# A nanobody against a DUF7344 domain-containing protein

The starting design is a nanobody that sits against a largely helical face of its target, a DUF7344 domain-containing protein.

Target: MYEGIQGSQQDGHRIDELYEVLAHRRRRFVLYELYERDSHVSVSELVDALFAWEHRAGDEQTTRESIRASLVRSHLPRMERAGIVNYDAEANTVSLAPGESQTKQIRDLAISHARR

Starting design: QVQLQESGGGLVQPGGSLRLSCAASGFTIEYFTMGWFRQAPGKEREFVAASRGYSGRTNYADSVKGRFTISTDNAKNTVYLQMNSLNSGDTAVYYCAASILVSVKRLSPSSVDYWGQGTQVTVSS

Here is the predicted structure of the unmutated complex.
């Protein structure tokens, strides 16, 4: 009985968090990279991959230090709060957290974004 | 509207080559795993090749390794399949496919988000 109302409100809050996570290109890149590797990845590996990607796209102002700072201070904590990743700040590793149903929601949102 | 449009199919002699193209519209291919599948008459649609455009990662079916090369041009939003040393076993309808959040090693018909209409490749002596 009570879970229906609370679950609906929590589902709406979680959907808003998923939209927010996918609004930033670096967070989308992290998501895509984790799904490609299908394993946990070090923060340093994500930094290197992001650096290469942004430099190939012509953003030569970007530094590894600025990428690392943005991942550690903002993006990874935000993605963890949304339930998308497990972020181990002491080990500096990241892995996928979502179950099968949340994965479908994430795929649908990523598709919607890629169509923009 | 999302569309994948293949081209470049046709009739070729054994040992010959073809280059297939797949132009995508309505979405950006860079964030997808792009792939090629093929289906011969009376057979299941089978995996041929996959590519992740931004990373350069690829995967090939064993039957085409060393003969086929998948590539992408993100600026043209197009994926290609270069097919060399063709034989009669390569005769099939070739389909372009796109899948989001799927690794090149796990691309399968059930994971595909968008299919092309297909282009016929016929290898005959």
């Amino acid at each position: 009985m009570y879970e229906g109302i609370q679950g609906s409100q929590q589902d709406g809050h979680r959907i808003d968090e998923l939209y927010e996570v996918l609004a930033h290109r670096r967070r989308r890149f992290v998501l895509y990279e984790l799904y490609e590797r299908d394993s946990h990845v070090s923060v340093s590996e994500l930094v290197d991959a992001l650096f290469a990607w942004e430099h190939r796209a012509g953003d030569e102002q970007t530094t590894r230090e600025s990428i690392r700072a943005s991942l550690v201070r903002s993006h990874l904590p935000r993605m963890e709060r949304a339930g998308i990743v497990n972020y181990d700040a002491e080990a500096n590793t990241v892995s996928l957290a979502p179950g099968e149903s949340q994965t479908k929601q994430i795929r649908d949102l990523a598709i919607s974004h890629a169509r923009r | 509207q999302v569309q994948l449009q293949e081209s470049g199919g046709g009739l070729v002699q054994p040992g010959g080559s073809l280059r297939l193209s797949c132009a995508a519209s309505g979405f950006t291919i860079e964030y997808f795993t792009m792939g090629w599948f093929r289906q011969a008459p009376g057979k299941e649609r089978e995996f041929v090749a996959a590519s992740r455009g931004y990373s350069g990662r690829t995967n090939y079916a064993d039957s085409v390794k060393g003969r086929f090369t998948i590539s992408t041009d993100n600026a043209k939003n197009t994926v290609y399949l270069q097919m060399n040393s063709l034989n009669s076993g390569d005769t099939a309808v070739y389909y372009c496919a796109a899948s989001i959040l799927v690794s090149v090693k796990r691309l399968s018909p059930s994971s595909v988000d968008y299919w092309g209409q297909g282009t016929q490749v016929t290898v005959s002596s």

The nanobody's CDR3 loop sets Ile100 and Leu101 into a mostly hydrophobic patch, CDR2 meets target Glu33 and Glu36, and CDR1 stretches from target Trp53 to Arg115. Numbering is sequential along each chain, with no antibody scheme, and each contact names the binder's residue first. All structures and changes in binding come from computation, not measurement.

## 1. Y31L, R52Y and V102I

Tyr31 rests on target Tyr32, Arg52 forms a salt bridge with Glu36, and Val102 grazes Glu36 and Arg107. With all three replaced, the design is predicted to bind worse, so the start remains the current lead. Leu31 shifts to target Phe29 and Trp53, Tyr52 meets Tyr32, and Ile102 leans on Arg107. The new packing may not repay the lost salt bridge.

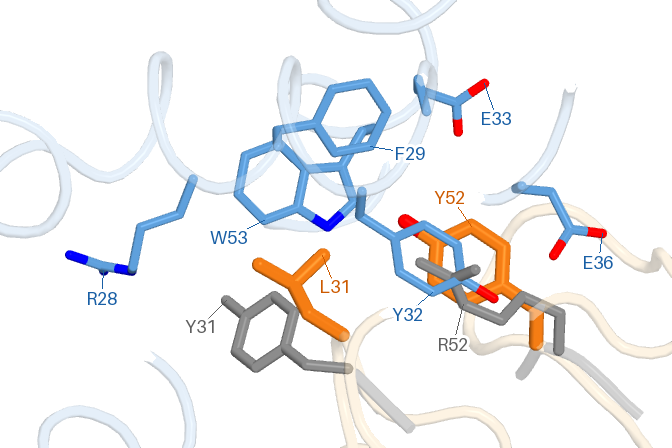
Y31L and R52Y near target Tyr32, Glu36 and Trp53, with old side chains gray, new ones orange and target residues blue. Here and below, any dashes link polar atoms that lie close in one sampled model; the text goes by what most predictions agree on, which may be fewer bonds.

## 2. R106K

Arg106 in CDR3 pairs with target Asp38. Lysine leaves predicted binding about the same and is not adopted. It forms the same salt bridge, suggesting that either positive side chain serves.

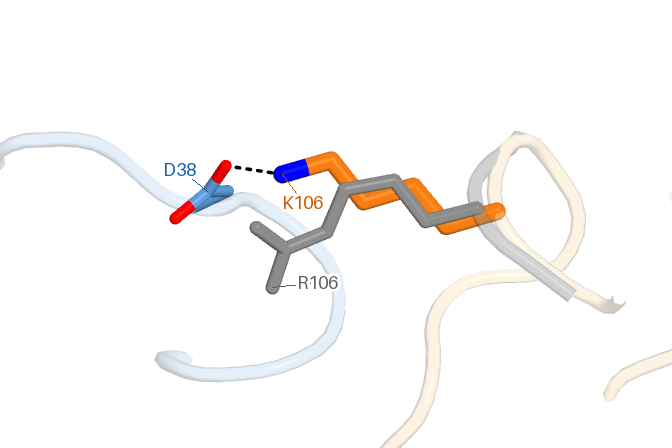
R106K beside target Asp38.

## 3. T28N, I100S and S111T

Thr28 shares a backbone hydrogen bond with target Ala114, Ile100 lies against Arg107, Ala110 and Ile111, and Ser111 brushes Arg107. By the model, this design is far less likely to bind, and it cannot be placed reliably. Exchanging a well-packed isoleucine for small, polar serine is a plausible cause, though that edit is not tested alone.

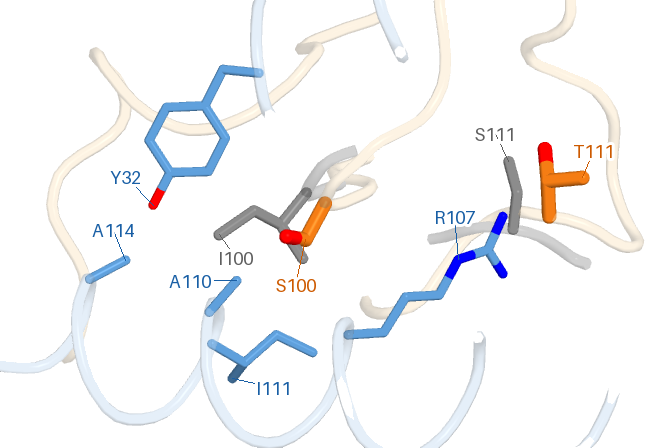
I100S and S111T near target Arg107, Ala110 and Ile111.

## 4. Y31A, I100N and L101P

Tyr31 touches target Tyr32, Ile100 covers Ala110 and Ile111, and Leu101 nestles among Leu31, Tyr32, Tyr35 and Ile106. The variant is predicted to bind far worse and has no dependable pose. All three edits remove nonpolar surface, and proline may also distort CDR3.

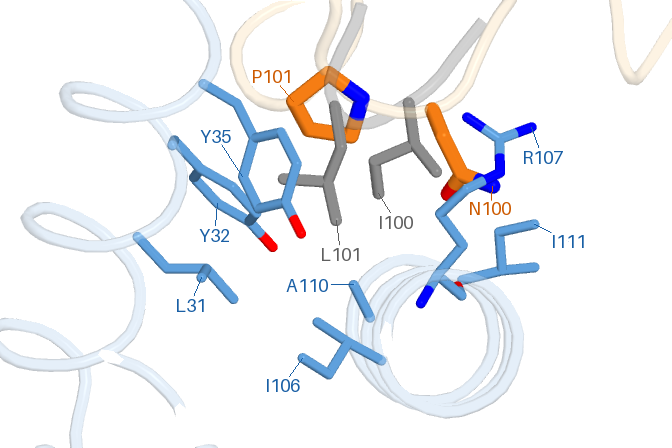
L101P and I100N laid onto the earlier design's pose, near target Tyr32, Tyr35 and Arg107.

## 5. T33S

Thr33 in CDR1 only skims target Glu36. With serine, the design is predicted to bind better and becomes the current lead. Ser33 is just as peripheral, while Tyr54 loses its packing against target Trp53 and Ile100 its backbone bond to Arg107. The contacts do not explain the gain.

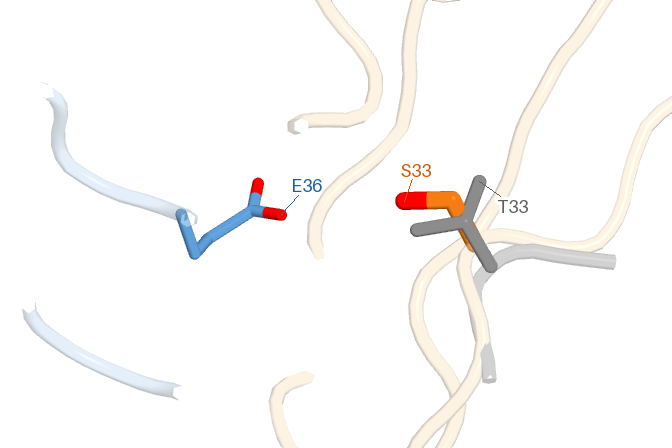
T33S beside target Glu36.

## 6. E30D, Y31E and G53P

In the current lead, Glu30 grazes target Trp53 and Arg56, Tyr31 contacts Tyr32 and Trp53, and Gly53 has no stable partner. The model finds the edited design more likely to bind, and all three edits carry forward.

Asp30 packs against and hydrogen-bonds to target Trp53. Glu31 forms a salt bridge with Arg28 and a hydrogen bond with Tyr32. Pro53 stays free, and Ile100 regains its backbone bond. An acid near the target's arginine probably helps, but its share is not isolated.

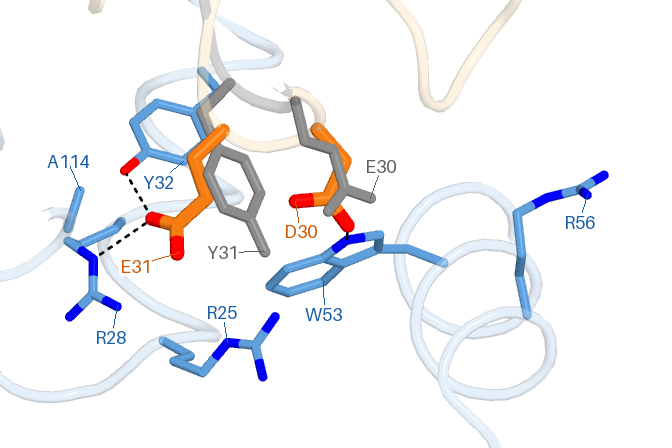
Y31E and E30D near target Arg28, Tyr32 and Trp53.

## 7. D30E, E31G and L101F

Asp30 holds target Trp53, Glu31 engages Arg28 and Tyr32, and Leu101 occupies the hydrophobic patch. This combination is predicted to bind worse than design 6. Glu30 and Phe101 keep their predecessors' partners, but Gly31 has no side chain to bond with target Arg28 or Tyr32. That loss may outweigh hydrogen bonds gained elsewhere.

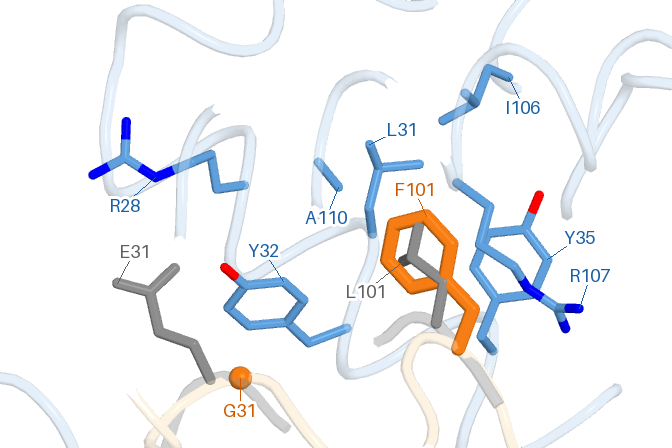
L101F and E31G near target Arg28, Tyr32 and Tyr35.

## 8. D30E, E31D and R106G

Asp30 bonds to target Trp53, while Glu31 and Arg106 pair with Arg28 and Asp38, respectively. Binding becomes less likely, by the model. Asp31 retains target Tyr32, but both salt bridges vanish and Glu30 scarcely reaches Trp53. Any of these losses could contribute.

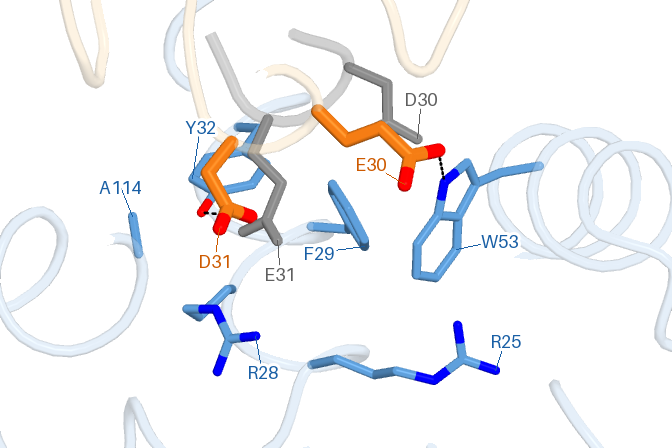
E31D and D30E near target Arg28, Tyr32 and Trp53.

## 9. D30N, E31R and R57Q

Asp30 meets target Trp53, Glu31 pairs with Arg28, and Arg57 in CDR2 bridges to Glu33 despite lying near Arg37. The design is predicted to bind far worse, with no trustworthy placement. Arg31 may repel target Arg28, and neutral Gln57 cannot form a salt bridge.

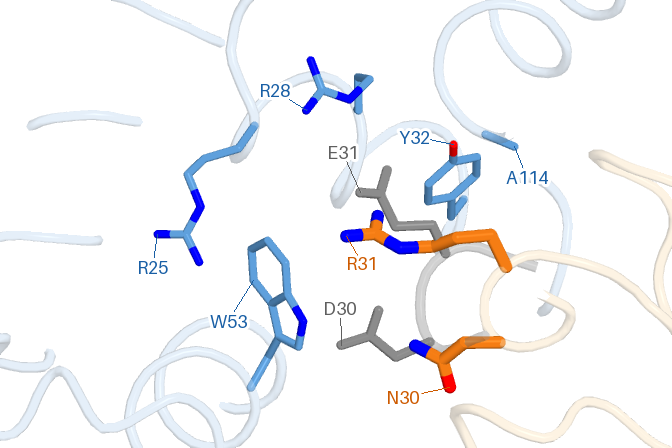
E31R and D30N near target Arg25, Arg28 and Trp53.

## 10. F27W, F32Y and Y114F

Phe27 brushes target Ala114, Phe32 presses against it, and Tyr114 skims Ile111 and Arg115. The model rates these aromatic exchanges far less likely to bind. Local contacts change little, but Val2, Glu31 and Ile100 lose packing against target Arg115, Ala114 and Arg107, respectively. The bulkier CDR1 rings may shift how the loops sit.

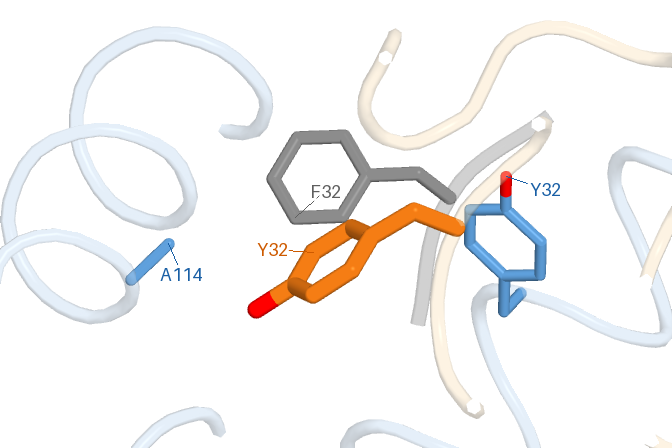
F32Y near target Tyr32 and Ala114.

## 11. E31D, P53G and K105R

Glu31 contacts target Arg28, Tyr32 and Ala114, whereas Pro53 in CDR2 and Lys105 in CDR3 have no lasting partners. Predicted to bind better, this design replaces design 6 as the current lead.

Asp31 gives up the salt bridge but rests on target Tyr32 and hydrogen-bonds to Trp53. Gly53 grazes Arg56, and Arg105 bonds to the backbone of Glu36. Asp30 trades its Trp53 hydrogen bond for a salt bridge with target Arg56, and framework Thr72 and Asn74 also bond to that arginine. This network may explain the gain, though no single edit can be credited.

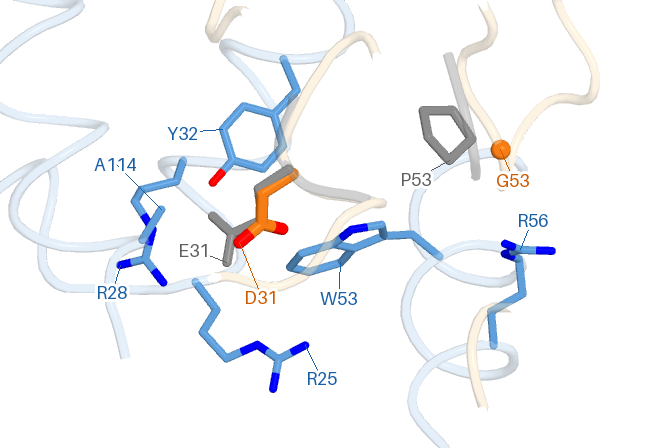
E31D and P53G near target Tyr32, Trp53 and Arg56.

## 12. G26T, I100V and L101I

Gly26 bonds to target Arg116, backbone to backbone, while Ile100 and Leu101 fill the hydrophobic patch. The result is predicted to bind far worse than design 11. Thr26 keeps its bond, but Val100 loses target Tyr32, Ile101 loses Leu31, and both lose Ala110. Asp30 also parts from Arg56. The patch appears to select for shape as well as hydrophobicity.

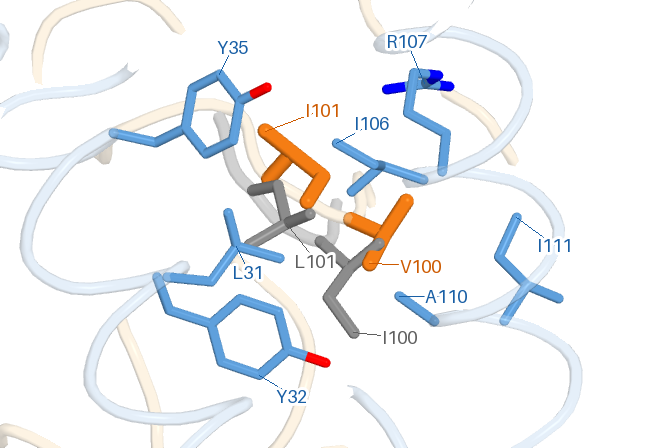
L101I and I100V near target Leu31, Tyr32 and Ala110.

## 13. T28M, D31R and R52I

Thr28 now lacks a steady partner, Asp31 contacts target Tyr32 and Trp53, and Arg52 pairs with Glu36. By the model, binding is far less likely. Met28 and Arg31 reach target Ala114 and Ile52 touches Glu36, but the salt bridges from binder positions 30 and 52 disappear. Poorer charge matching is a likely reason.

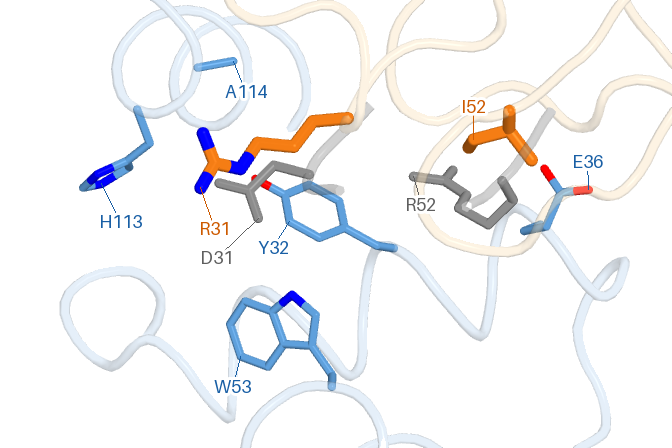
D31R and R52I near target Tyr32, Glu36 and Trp53.

## 14. L101D, S103F and S111E

Leu101 sits in the hydrophobic patch, Ser103 touches target Glu36, and Ser111 makes a backbone hydrogen bond with Arg107. This design is predicted to bind far worse, and its pose is uncertain. Burying a charge at position 101 is probably costly, and Phe103 may add crowding.

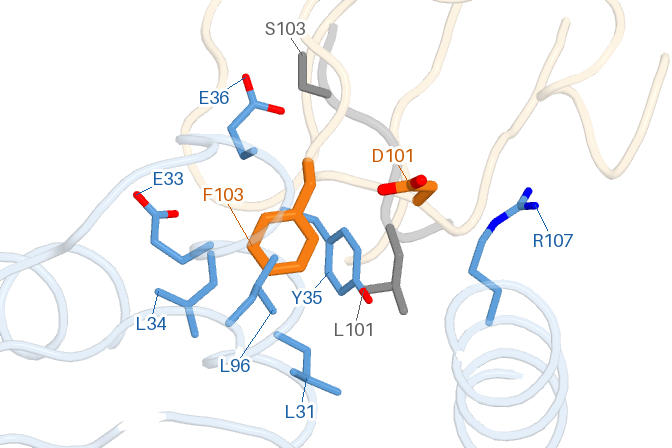
L101D and S103F laid onto the earlier design's pose, near target Leu31, Tyr35 and Glu36.

## 15. G26E, T28L and Y54I

Gly26 bonds to target Arg116, Thr28 is free, and Tyr54 lies on Phe29 and Trp53 while hydrogen-bonding to Glu33. The edits make binding far less likely in the model. Glu26 keeps the backbone bond and Leu28 adds one to target Ala114. Ile54 preserves the packing but cannot bond to Glu33 as tyrosine does. That loss, with broken polar contacts at binder Asp30 and Asp31, may be responsible.

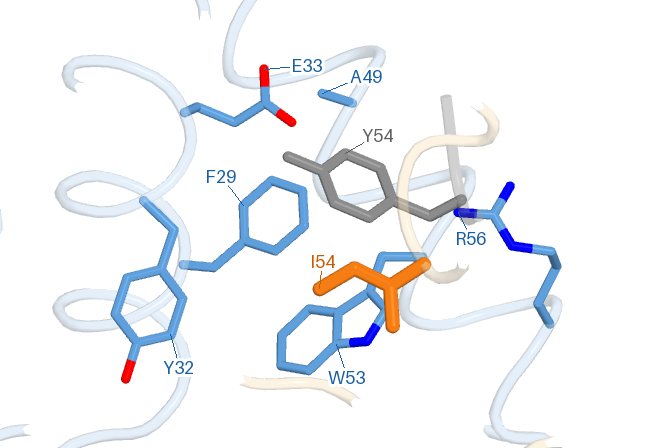
Y54I near target Phe29, Glu33 and Trp53.

## 16. V104T, R106L and Y114F

In CDR3, Val104 has a backbone bond with target Glu36, Arg106 pairs with Asp38, and Tyr114 grazes Ile111 and Arg115. Predicted binding is far worse. Thr104 adds a hydrogen bond to Glu36 and Phe114 settles on Arg115, but Leu106 finds no partner and Asp30 loses Arg56. The forfeited salt bridges probably matter more than the additions.

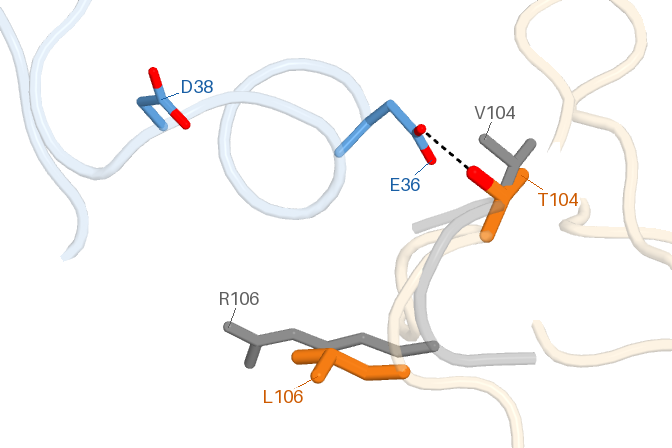
V104T and R106L near target Glu36 and Asp38.

## 17. D30P, R52W and G53S

Asp30 contacts target Trp53 and Arg56, Arg52 pairs with Glu36, and Gly53 brushes Arg56. The model judges this design far less likely to bind. Pro30 and Ser53 make no stable contact, Trp52 lies against target Tyr32 and Glu36, and Tyr54 loses its bond to Glu33. Again, packing seems a poor substitute for paired charges.

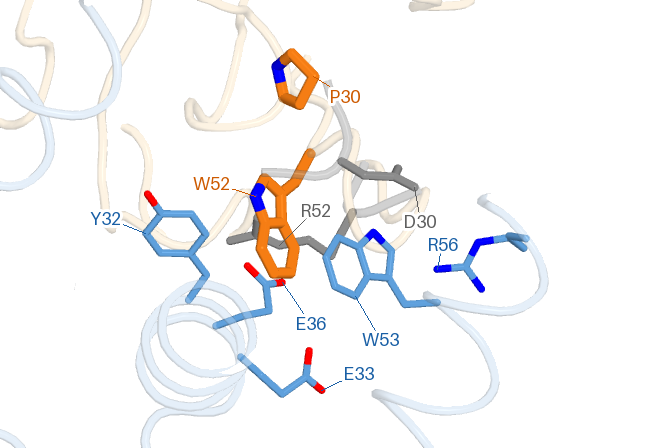
R52W and D30P near target Glu36, Trp53 and Arg56.

## 18. F32R

Phe32 in CDR1 makes only glancing contact with target Ala114. With arginine, the design is predicted to bind far worse and finds no reliable pose. So slight a contact does not explain this. The ring may support the loop's shape, or the new charge may be unwelcome near the target's arginines.

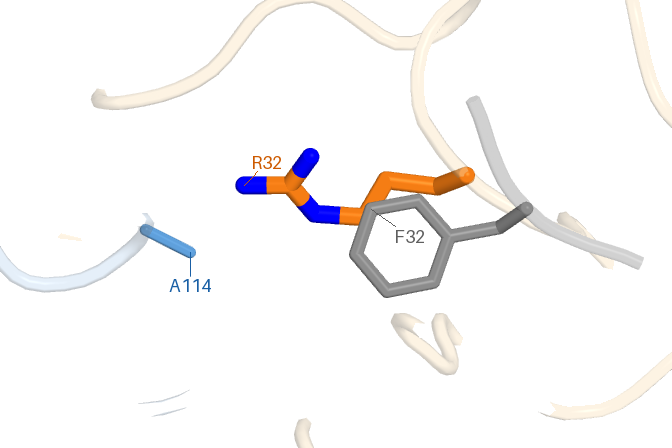
F32R beside target Ala114.

## What the target wants

Design 11 is the best overall and is predicted to bind far better than the start. Its net edits are E30D, Y31D, T33S and K105R.

Final design: QVQLQESGGGLVQPGGSLRLSCAASGFTIDDFSMGWFRQAPGKEREFVAASRGYSGRTNYADSVKGRFTISTDNAKNTVYLQMNSLNSGDTAVYYCAASILVSVRRLSPSSVDYWGQGTQVTVSS

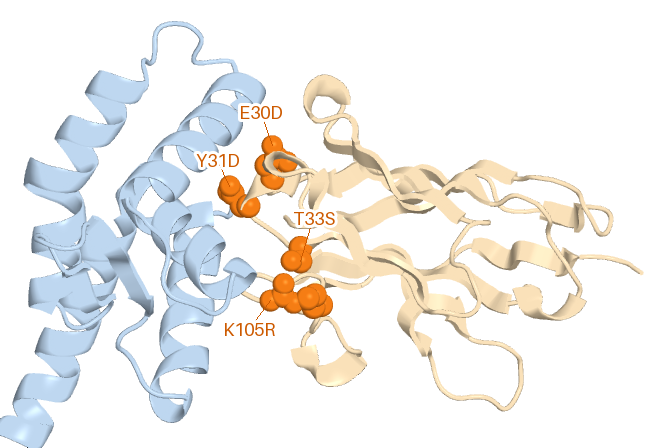
The final complex, with the target pale blue, the binder pale orange and side chains that differ from the start as orange spheres.

The predictions favor a hydrophobic center of binder Ile100 and Leu101, with Tyr54 covering target Phe29 and Trp53 while bonding to Glu33. Around these, they favor matched charges: arginines at binder positions 52 and 57 for target Glu36 and Glu33, and arginine or lysine at 106 for Asp38. In CDR1 they favor aspartate at 30 and an acid at 31, facing the target's aromatic rings and arginines. Single edits support phenylalanine over arginine at 32 and serine over threonine at 33, while most other preferences are inferred from grouped edits.

The predictions argue against shrinking, reshaping or adding polarity to the hydrophobic pair, placing arginine at binder position 31 or 32, and trading salt bridges for bulk.